Client: What is the target?

Consultant: It is a DUF5659 domain-containing protein from Candidatus Kaiserbacteria, possibly just one domain of it.

Client: The target sequence is: MGRRDKDTDMTDKTNGNHDIFRTSDLPLAAYLDIAGVPLYQVVHEGNGHGVFEFVDEPGREELVKGWYSGQDPIPSAQAFWQQVRLMKRRLEVEIANTKRT

The starting binder, a 75-residue minibinder, is: MADDDDLTVDELFERLERLFAEYERRLNALRRSGGSGDSEAIRELQREMQRRMAPLLRKLNRKLQEEFARRAKDS

Predicted complex (target, then binder):
């Protein structure tokens, strides 16, 4: 019996994915991931072009502006480079999974 | 001497790690010298490092995408 008050979850559940920020800039994607912007998925298109898709939340636009303007402090160079390697690995896995099918 | 366009992905990572280490060292030196006047010096450092890192980051991303395209074809 779903008579508990969950009516807000009906519309909110279906609302989750209509704002997506896409970038093929892997260093930017690593920065956004560290900053806590949710990574929705990693895809590669038929030509092998890798694209990172993020759930677009308030604050993402300012992070991207700070990244390209050079004013945004990188909190840890070590954490950033670890994240860049992780994002590269995610693309490699995605390509391998596509070849399987 | 060696053109940046000929660097491998791993060599670009190493070059960028050296630039980040230089940036952190210079930023720490500016913060250690103290004072609010260092805000302008810090902004100048950030702009300099952005100018030096941005082309390497673009090359890194381009080479990664090319490598992934090549791997996708080799199936």
């Amino acid at each position: 019996m779903g008579r508990r008050d969950k009516d807000t979850d009906m519309t909110d559940k279906t609302n989750g994915n209509h704002d997506i920020f896409r970038t093929s800039d892997l260093p930017l994607a690593a920065y956004l991931d560290i900053a806590g912007v949710p990574l929705y998925q990693v895809v590669h298109e038929g030509n092998g072009h890798g694209v990172f898709e993020f759930v677009d939340e308030p604050g993402r636009e300012e992070l991207v502006k700070g990244w390209y303007s050079g004013q945004d402090p990188i909190p840890s160079a070590q954490a950033f480079w670890q994240q860049v390697r992780l994002m590269k690995r995610r693309l490699e896995v995605e390509i391998a999974n596509t070849k399987r099918t | 001497m060696a053109d940046d366009d000929d660097l491998t992905v791993d060599e670009l990572f190493e070059r960028l790690e050296r630039l980040f280490a230089e940036y952190e060292r210079r930023l720490n030196a500016l913060r250690r010298s103290g004072g609010s006047g260092d805000s302008e010096a810090i902004r100048e450092l950030q702009r300099e490092m952005q100018r030096r890192m941005a082309p390497l980051l673009r090359k890194l991303n381009r080479k990664l995408q090319e490598e992934f395209a090549r791997r996708a074809k080799d199936s």

Where is the site?

Consultant: It spans helices, strands and loops of the target, including the stretches S24 to P27, N47 to F52 and W67 to I95. All structures and binding outcomes here are computed, not measured. The starting binder has no reliable modelled pose.

Client: L16, in the binder's first helix, therefore has no known contacts. Is binding lost with L16G?

Consultant: No, a large gain is predicted, and this becomes the best design so far. The binder now docks convincingly, with G16 just brushing the target's W81. Glycine usually destabilizes a helix, but removing the side chain probably makes room for the bulky tryptophan.

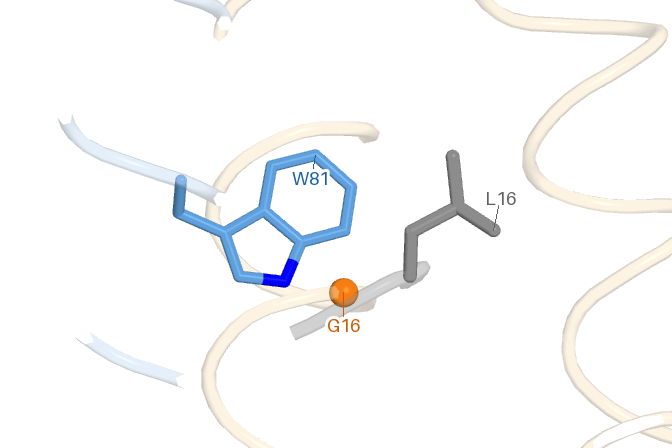
L16G beside the target's W81, with the old side chain in gray, the new residue in orange and target residues in blue. Throughout, dashed lines are the polar contacts of just the one model drawn; only those that persist from model to model count as bonds in the text.

Client: L60, in the binder's second helix, rests against the target's W81. Does L60M reduce affinity?

Consultant: Yes, predicted affinity falls sharply, and the pose becomes uncertain. Methionine is also hydrophobic, but its longer, flexible chain may fit the tryptophan less well than compact leucine.

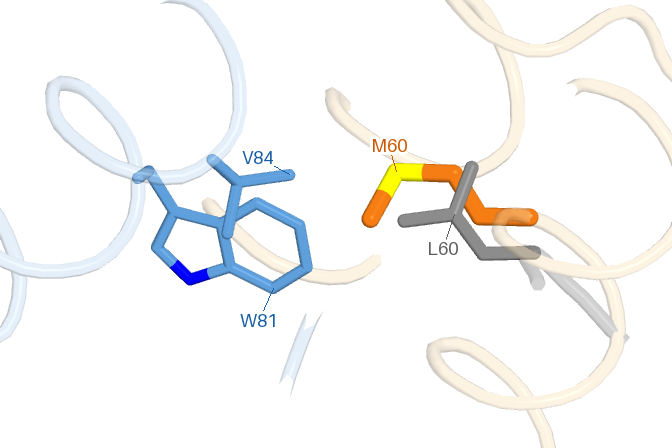
L60M overlaid on the earlier pose, with the target's W81 and V84.

Client: The binder's F68, in the second helix, contacts the target's L26, G48, K88, L91 and I95. Does the F68L variant bind more tightly than the best design so far?

Consultant: No, predicted binding is much weaker. Leucine reaches only L91 and I95, so it seems too small to span the patch the ring covers. A potentially repulsive approach of the binder's R71 to the target's K88 also disappears, without rescuing the variant.

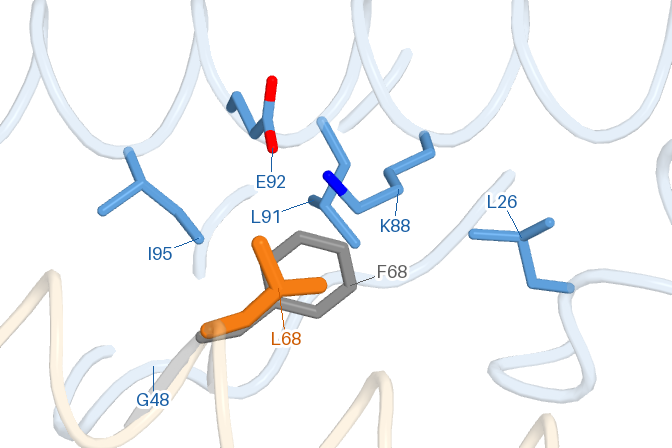
F68L among the target's L26, G48, K88, L91, E92 and I95.

Client: The binder's Q46, in the second helix, lies against the target's P73. Does Q46E weaken or strengthen the grip?

Consultant: It greatly weakens the predicted grip, leaving no dependable pose. The shape hardly changes, so the cause may be a negative charge placed against a proline that cannot compensate for it.

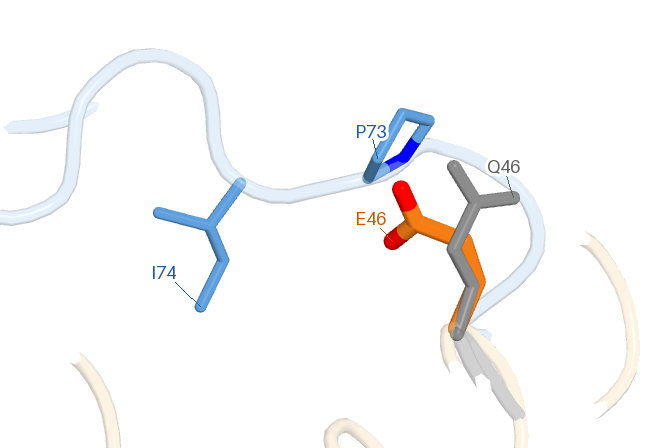
Q46E overlaid on the earlier pose, with the target's P73 and I74.

Client: The binder's E24, in the first helix, touches the target's A77 and hydrogen-bonds to its backbone. What's the verdict on E24T?

Consultant: Very unfavorable in the prediction, with no settled docking. Threonine is probably too short to reach that backbone, and its branched shape suits a helix less well.

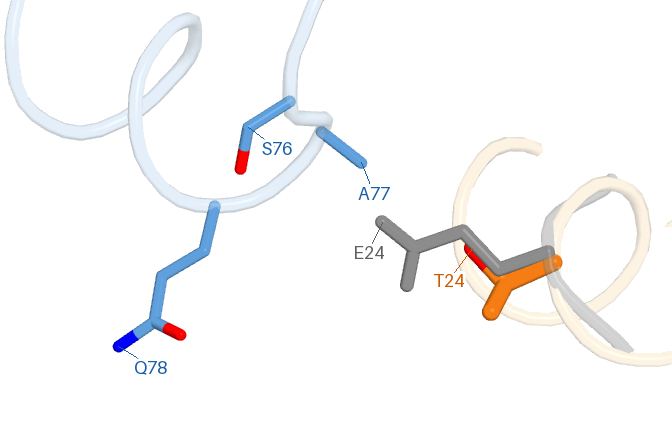
E24T overlaid on the earlier pose, with the target's S76, A77 and Q78.

Client: The binder's N61, in the second helix, hydrogen-bonds to the backbone of the target's L26 and touches P27. Is binding lost with N61G?

Consultant: Yes, predicted binding declines steeply, and the pose is no longer trustworthy. Glycine has no side chain to make either contact, and it may loosen the helix too.

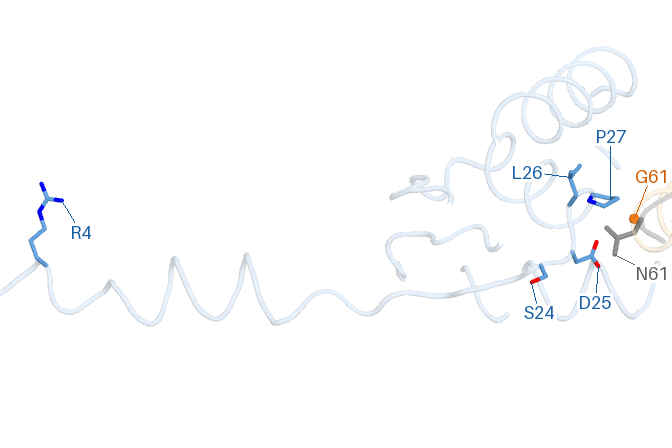
N61G near the target's S24, D25, L26 and P27.

Client: Starting from that same asparagine against the target's L26 and P27, does N61Y reduce affinity?

Consultant: Yes, by a large predicted margin, again without a clear pose. With both glycine and tyrosine failing, the position appears to need a small polar group at the right distance from the target's backbone.

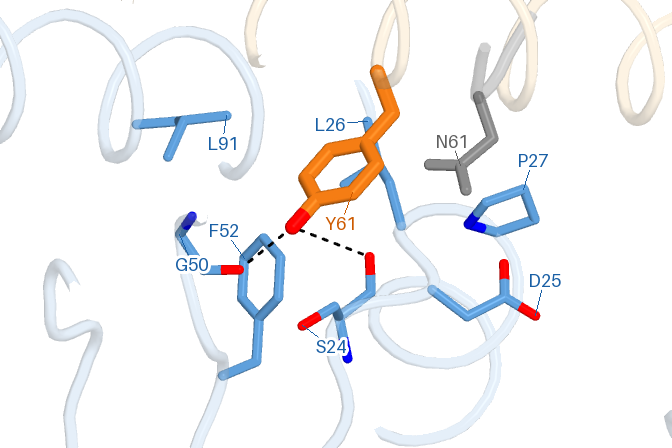
N61Y near the target's S24, L26, P27, F52 and L91.

Client: Back at the binder's L60, which leans on the target's W81, does the L60F variant bind more tightly?

Consultant: No, computed binding is far weaker, and no reliable pose emerges. A ring may crowd the tryptophan. Together with the methionine result, this suggests that shape matters here as well as hydrophobicity.

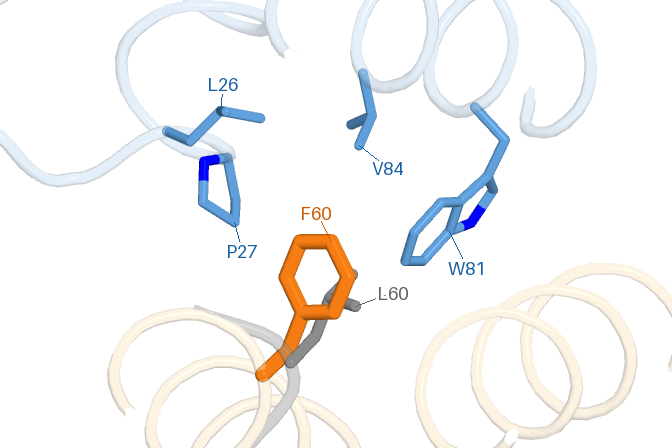
L60F with the target's L26, P27, W81 and V84.

Client: The binder's Q65, in the second helix, only grazes the target's S24. Does Q65Y weaken or strengthen the grip?

Consultant: It strengthens the predicted grip, making L16G/Q65Y the best design so far. Tyrosine hydrogen-bonds to the backbone of the target's S24 and G50 and packs against S24, H49 and L91. Its ring likely fills unused space while holding the hydroxyl within reach of the backbone.

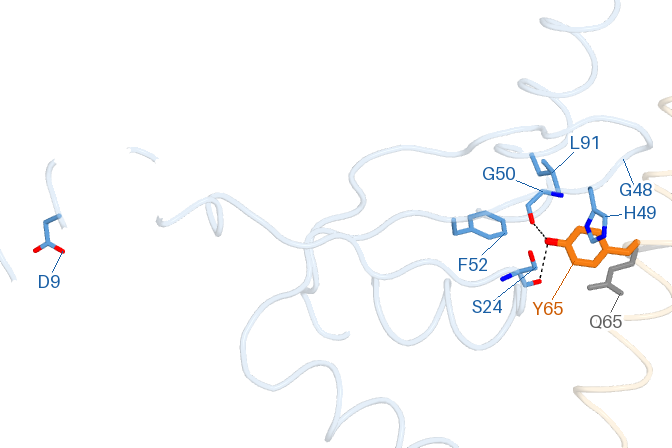
Q65Y among the target's S24, H49, G50 and L91.

Client: The binder's Y23, in the first helix, has no consistent contact with the target. What's the verdict on Y23H?

Consultant: Indifferent, with no real change predicted, so tyrosine stays. Histidine finds no steady partner either, as might be expected at the edge of an interface.

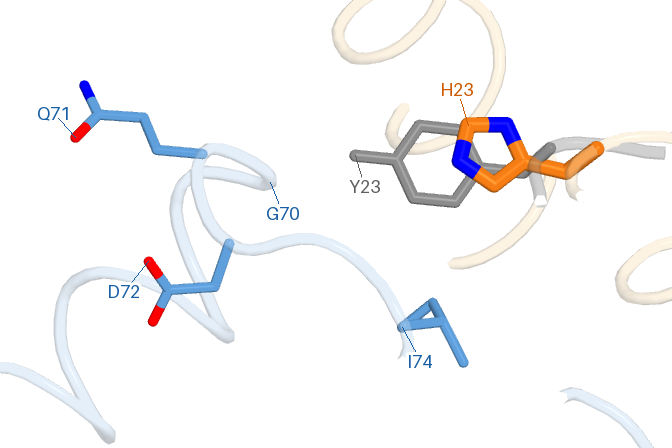
Y23H near the target's G70, Q71, D72 and I74.

Client: The binder's Q50, in the second helix, makes only glancing contact with the target's G70. Is binding lost with Q50N?

Consultant: No, predicted binding is preserved at about the same level, and the edit is not kept. Asparagine sits against G70 and hydrogen-bonds to its backbone. A new hydrogen bond need not bring a gain, perhaps because both partners give up bonds to water to form it.

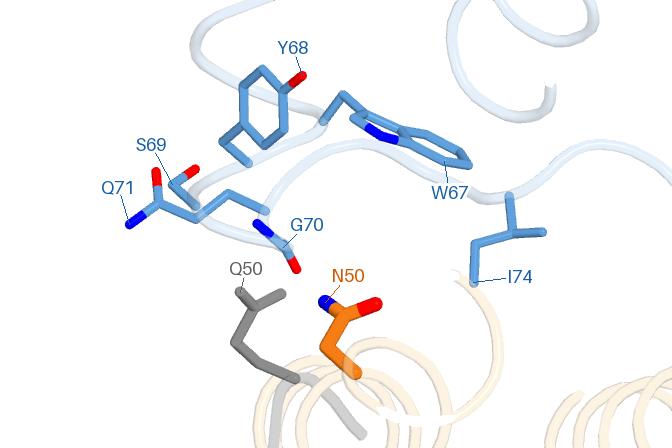
Q50N beside the target's Y68, S69 and G70.

Client: In the best design so far, the backbone of the binder's G16 hydrogen-bonds to the target's W81. Does G16R reduce affinity?

Consultant: Yes, predicted affinity drops greatly, and the docking becomes unreliable. Like the original leucine, arginine probably takes up the room W81 needs. Its charge might also repel the target's nearby R85.

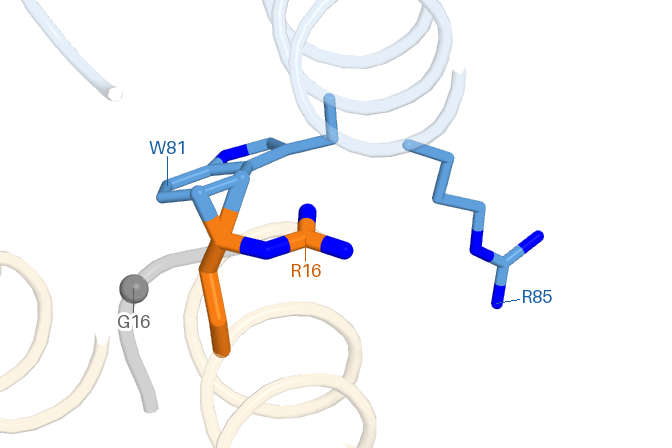
G16R with the target's W81 and R85.

Client: Returning to the binder's Y23, which lacks a steady partner, does the Y23F variant bind more tightly?

Consultant: No, predicted binding is essentially unchanged, and tyrosine remains. Phenylalanine skims the target's I74. Elsewhere, the binder's F20 gains contact with the target's P75, and its Q46 and M49 with I74, while its R71 leaves the target's E92. The tyrosine hydroxyl appears to matter little.

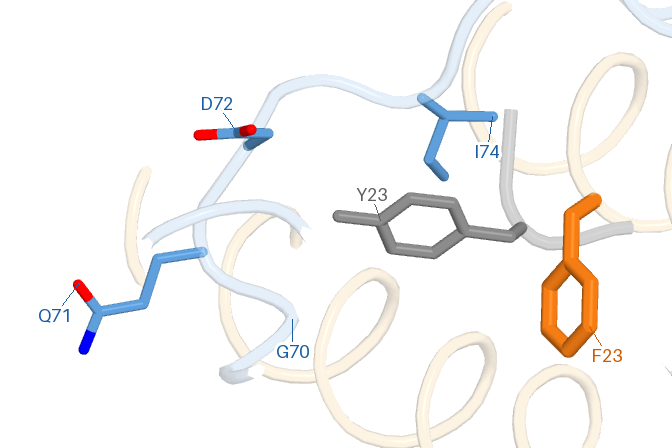
Y23F near the target's G70, Q71, D72 and I74.

Client: The binder's E17, in the first helix, packs against the target's W81 and forms a salt bridge with R85. Does E17D weaken or strengthen the grip?

Consultant: Neither, the predicted grip is about the same, so glutamate stays. Aspartate keeps the salt bridge and hydrogen-bonds to W81. The binder's M53 picks up the target's I74, while its F68 and R71 shed some contacts. Retaining the charge may be why the shorter chain is tolerated.

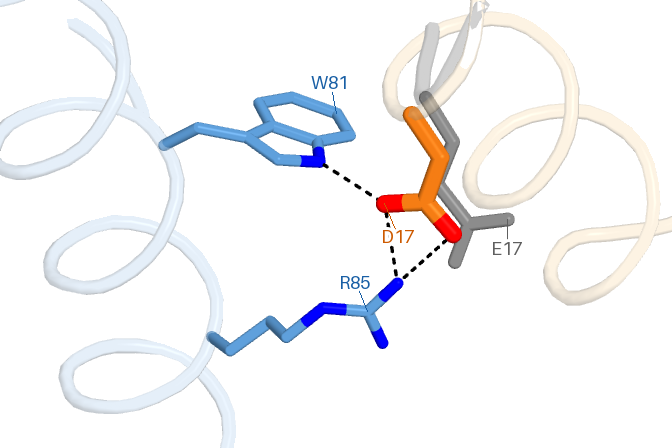
E17D with the target's W81 and R85, the earlier binder overlaid on the new pose.

Client: The binder's Q50 still just brushes the target's G70. What's the verdict on Q50H?

Consultant: Favorable, with stronger binding predicted, so L16G/Q50H/Q65Y is now the best design so far. Histidine hydrogen-bonds to the backbone of the target's Y68 and lies against S69 and G70. Its flat ring probably combines a polar contact with broader packing than either amide offers.

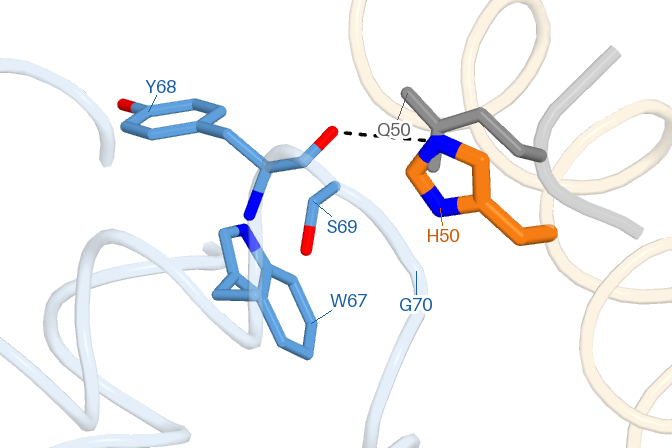
Q50H beside the target's W67, Y68, S69 and G70.

Client: The binder's E17 still touches the target's W81 and pairs with R85. Is binding lost with E17S?

Consultant: Yes, predicted binding declines. Serine hydrogen-bonds to both residues but cannot form a salt bridge. The binder's G16 also loses its bond to W81, and new contacts from its R47 and H50 to the target's Q71, D72 and I74 do not compensate. Since aspartate is tolerated, the negative charge is likely what counts.

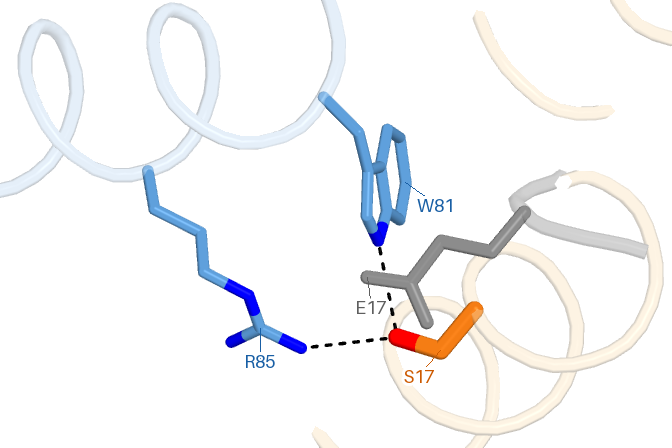
E17S with the target's W81 and R85.

Client: The binder's F68 now contacts the target's L26, G48, K88, L91, E92 and I95. In this background, does F68L reduce affinity?

Consultant: Yes, it reduces predicted affinity, though less drastically than before. Leucine keeps only G48, L91 and I95. Far along the interface, the binder's G16 and E24 lose their hydrogen bonds to the target while its R47 and H50 gain contacts. The ring may therefore help position the whole binder.

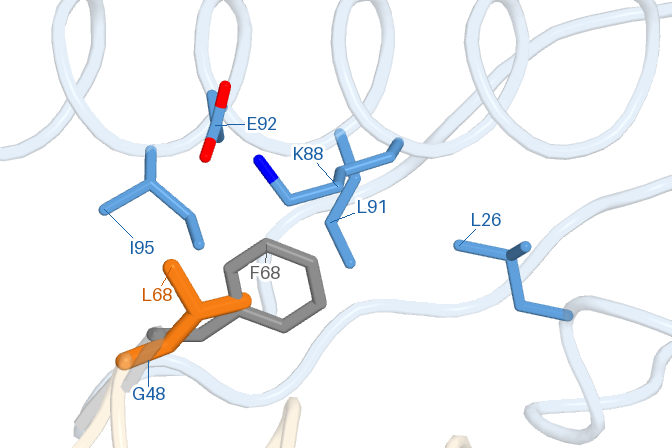
F68L in the later background, among the target's L26, G48, K88, L91, E92 and I95.

Client: The binder's H50 hydrogen-bonds to the backbone of the target's Y68 and packs against S69 and G70. Does the H50V variant bind more tightly?

Consultant: No, predicted binding is far weaker. Valine touches only G70, and the binder's F68 slips away from the target's L26 and K88. A short, branched, nonpolar side chain seems poorly matched to this exposed backbone.

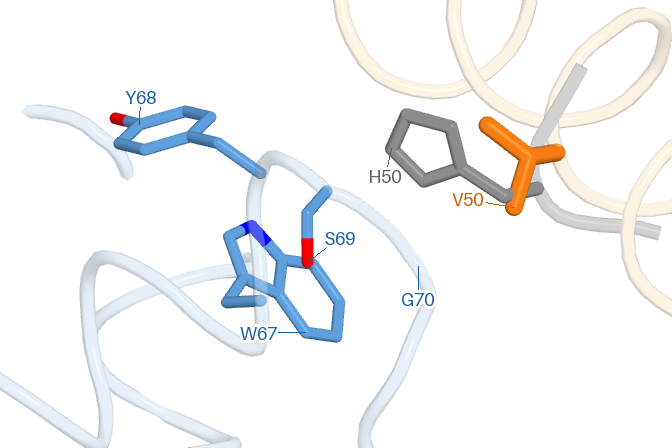
H50V beside the target's W67, Y68, S69 and G70.

Client: Which design is best overall?

Consultant: L16G/Q50H/Q65Y, which has a confidently modelled interface and is predicted to bind far better than the start. Its sequence is: MADDDDLTVDELFERGERLFAEYERRLNALRRSGGSGDSEAIRELQREMHRRMAPLLRKLNRKLYEEFARRAKDS

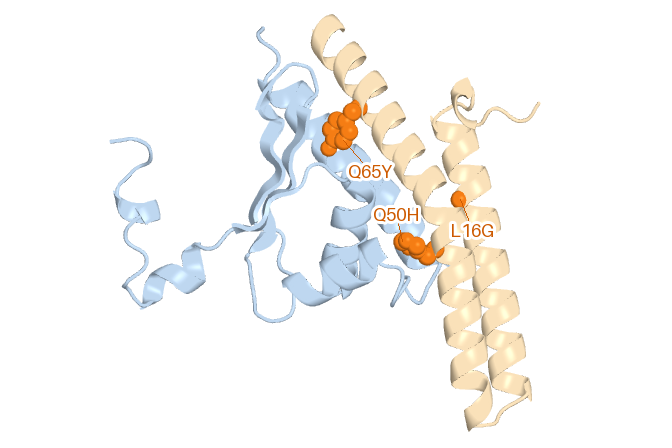
The final complex, with the target in pale blue, the binder in pale orange and the changed positions as orange spheres.

Client: What does this target want from a binder?

Consultant: The predictions favor a close fit around the target's W81, with glycine at binder position 16 to leave room and leucine at 60 alongside. The binder's F13, F20 and L57 also pack around that tryptophan, though no variant tests them. Toward the target's L91, they favor aromatic rings: phenylalanine at binder position 68 for broad coverage, and tyrosine at 65 for packing and hydrogen bonds.

They also favor polar side chains that reach the target's backbone, namely the binder's E24, H50 and N61, and an acidic residue at binder position 17 facing the target's R85. Binder position 23 tolerates all three rings tried.

On the binder, the predictions argue against bulky side chains at 16, methionine or phenylalanine at 60, a negative charge at 46, loss of the charge at 17, and shrinking the ring at 68. They also disfavor replacing the backbone partners at 24, 50 and 61 with side chains of the wrong reach or polarity.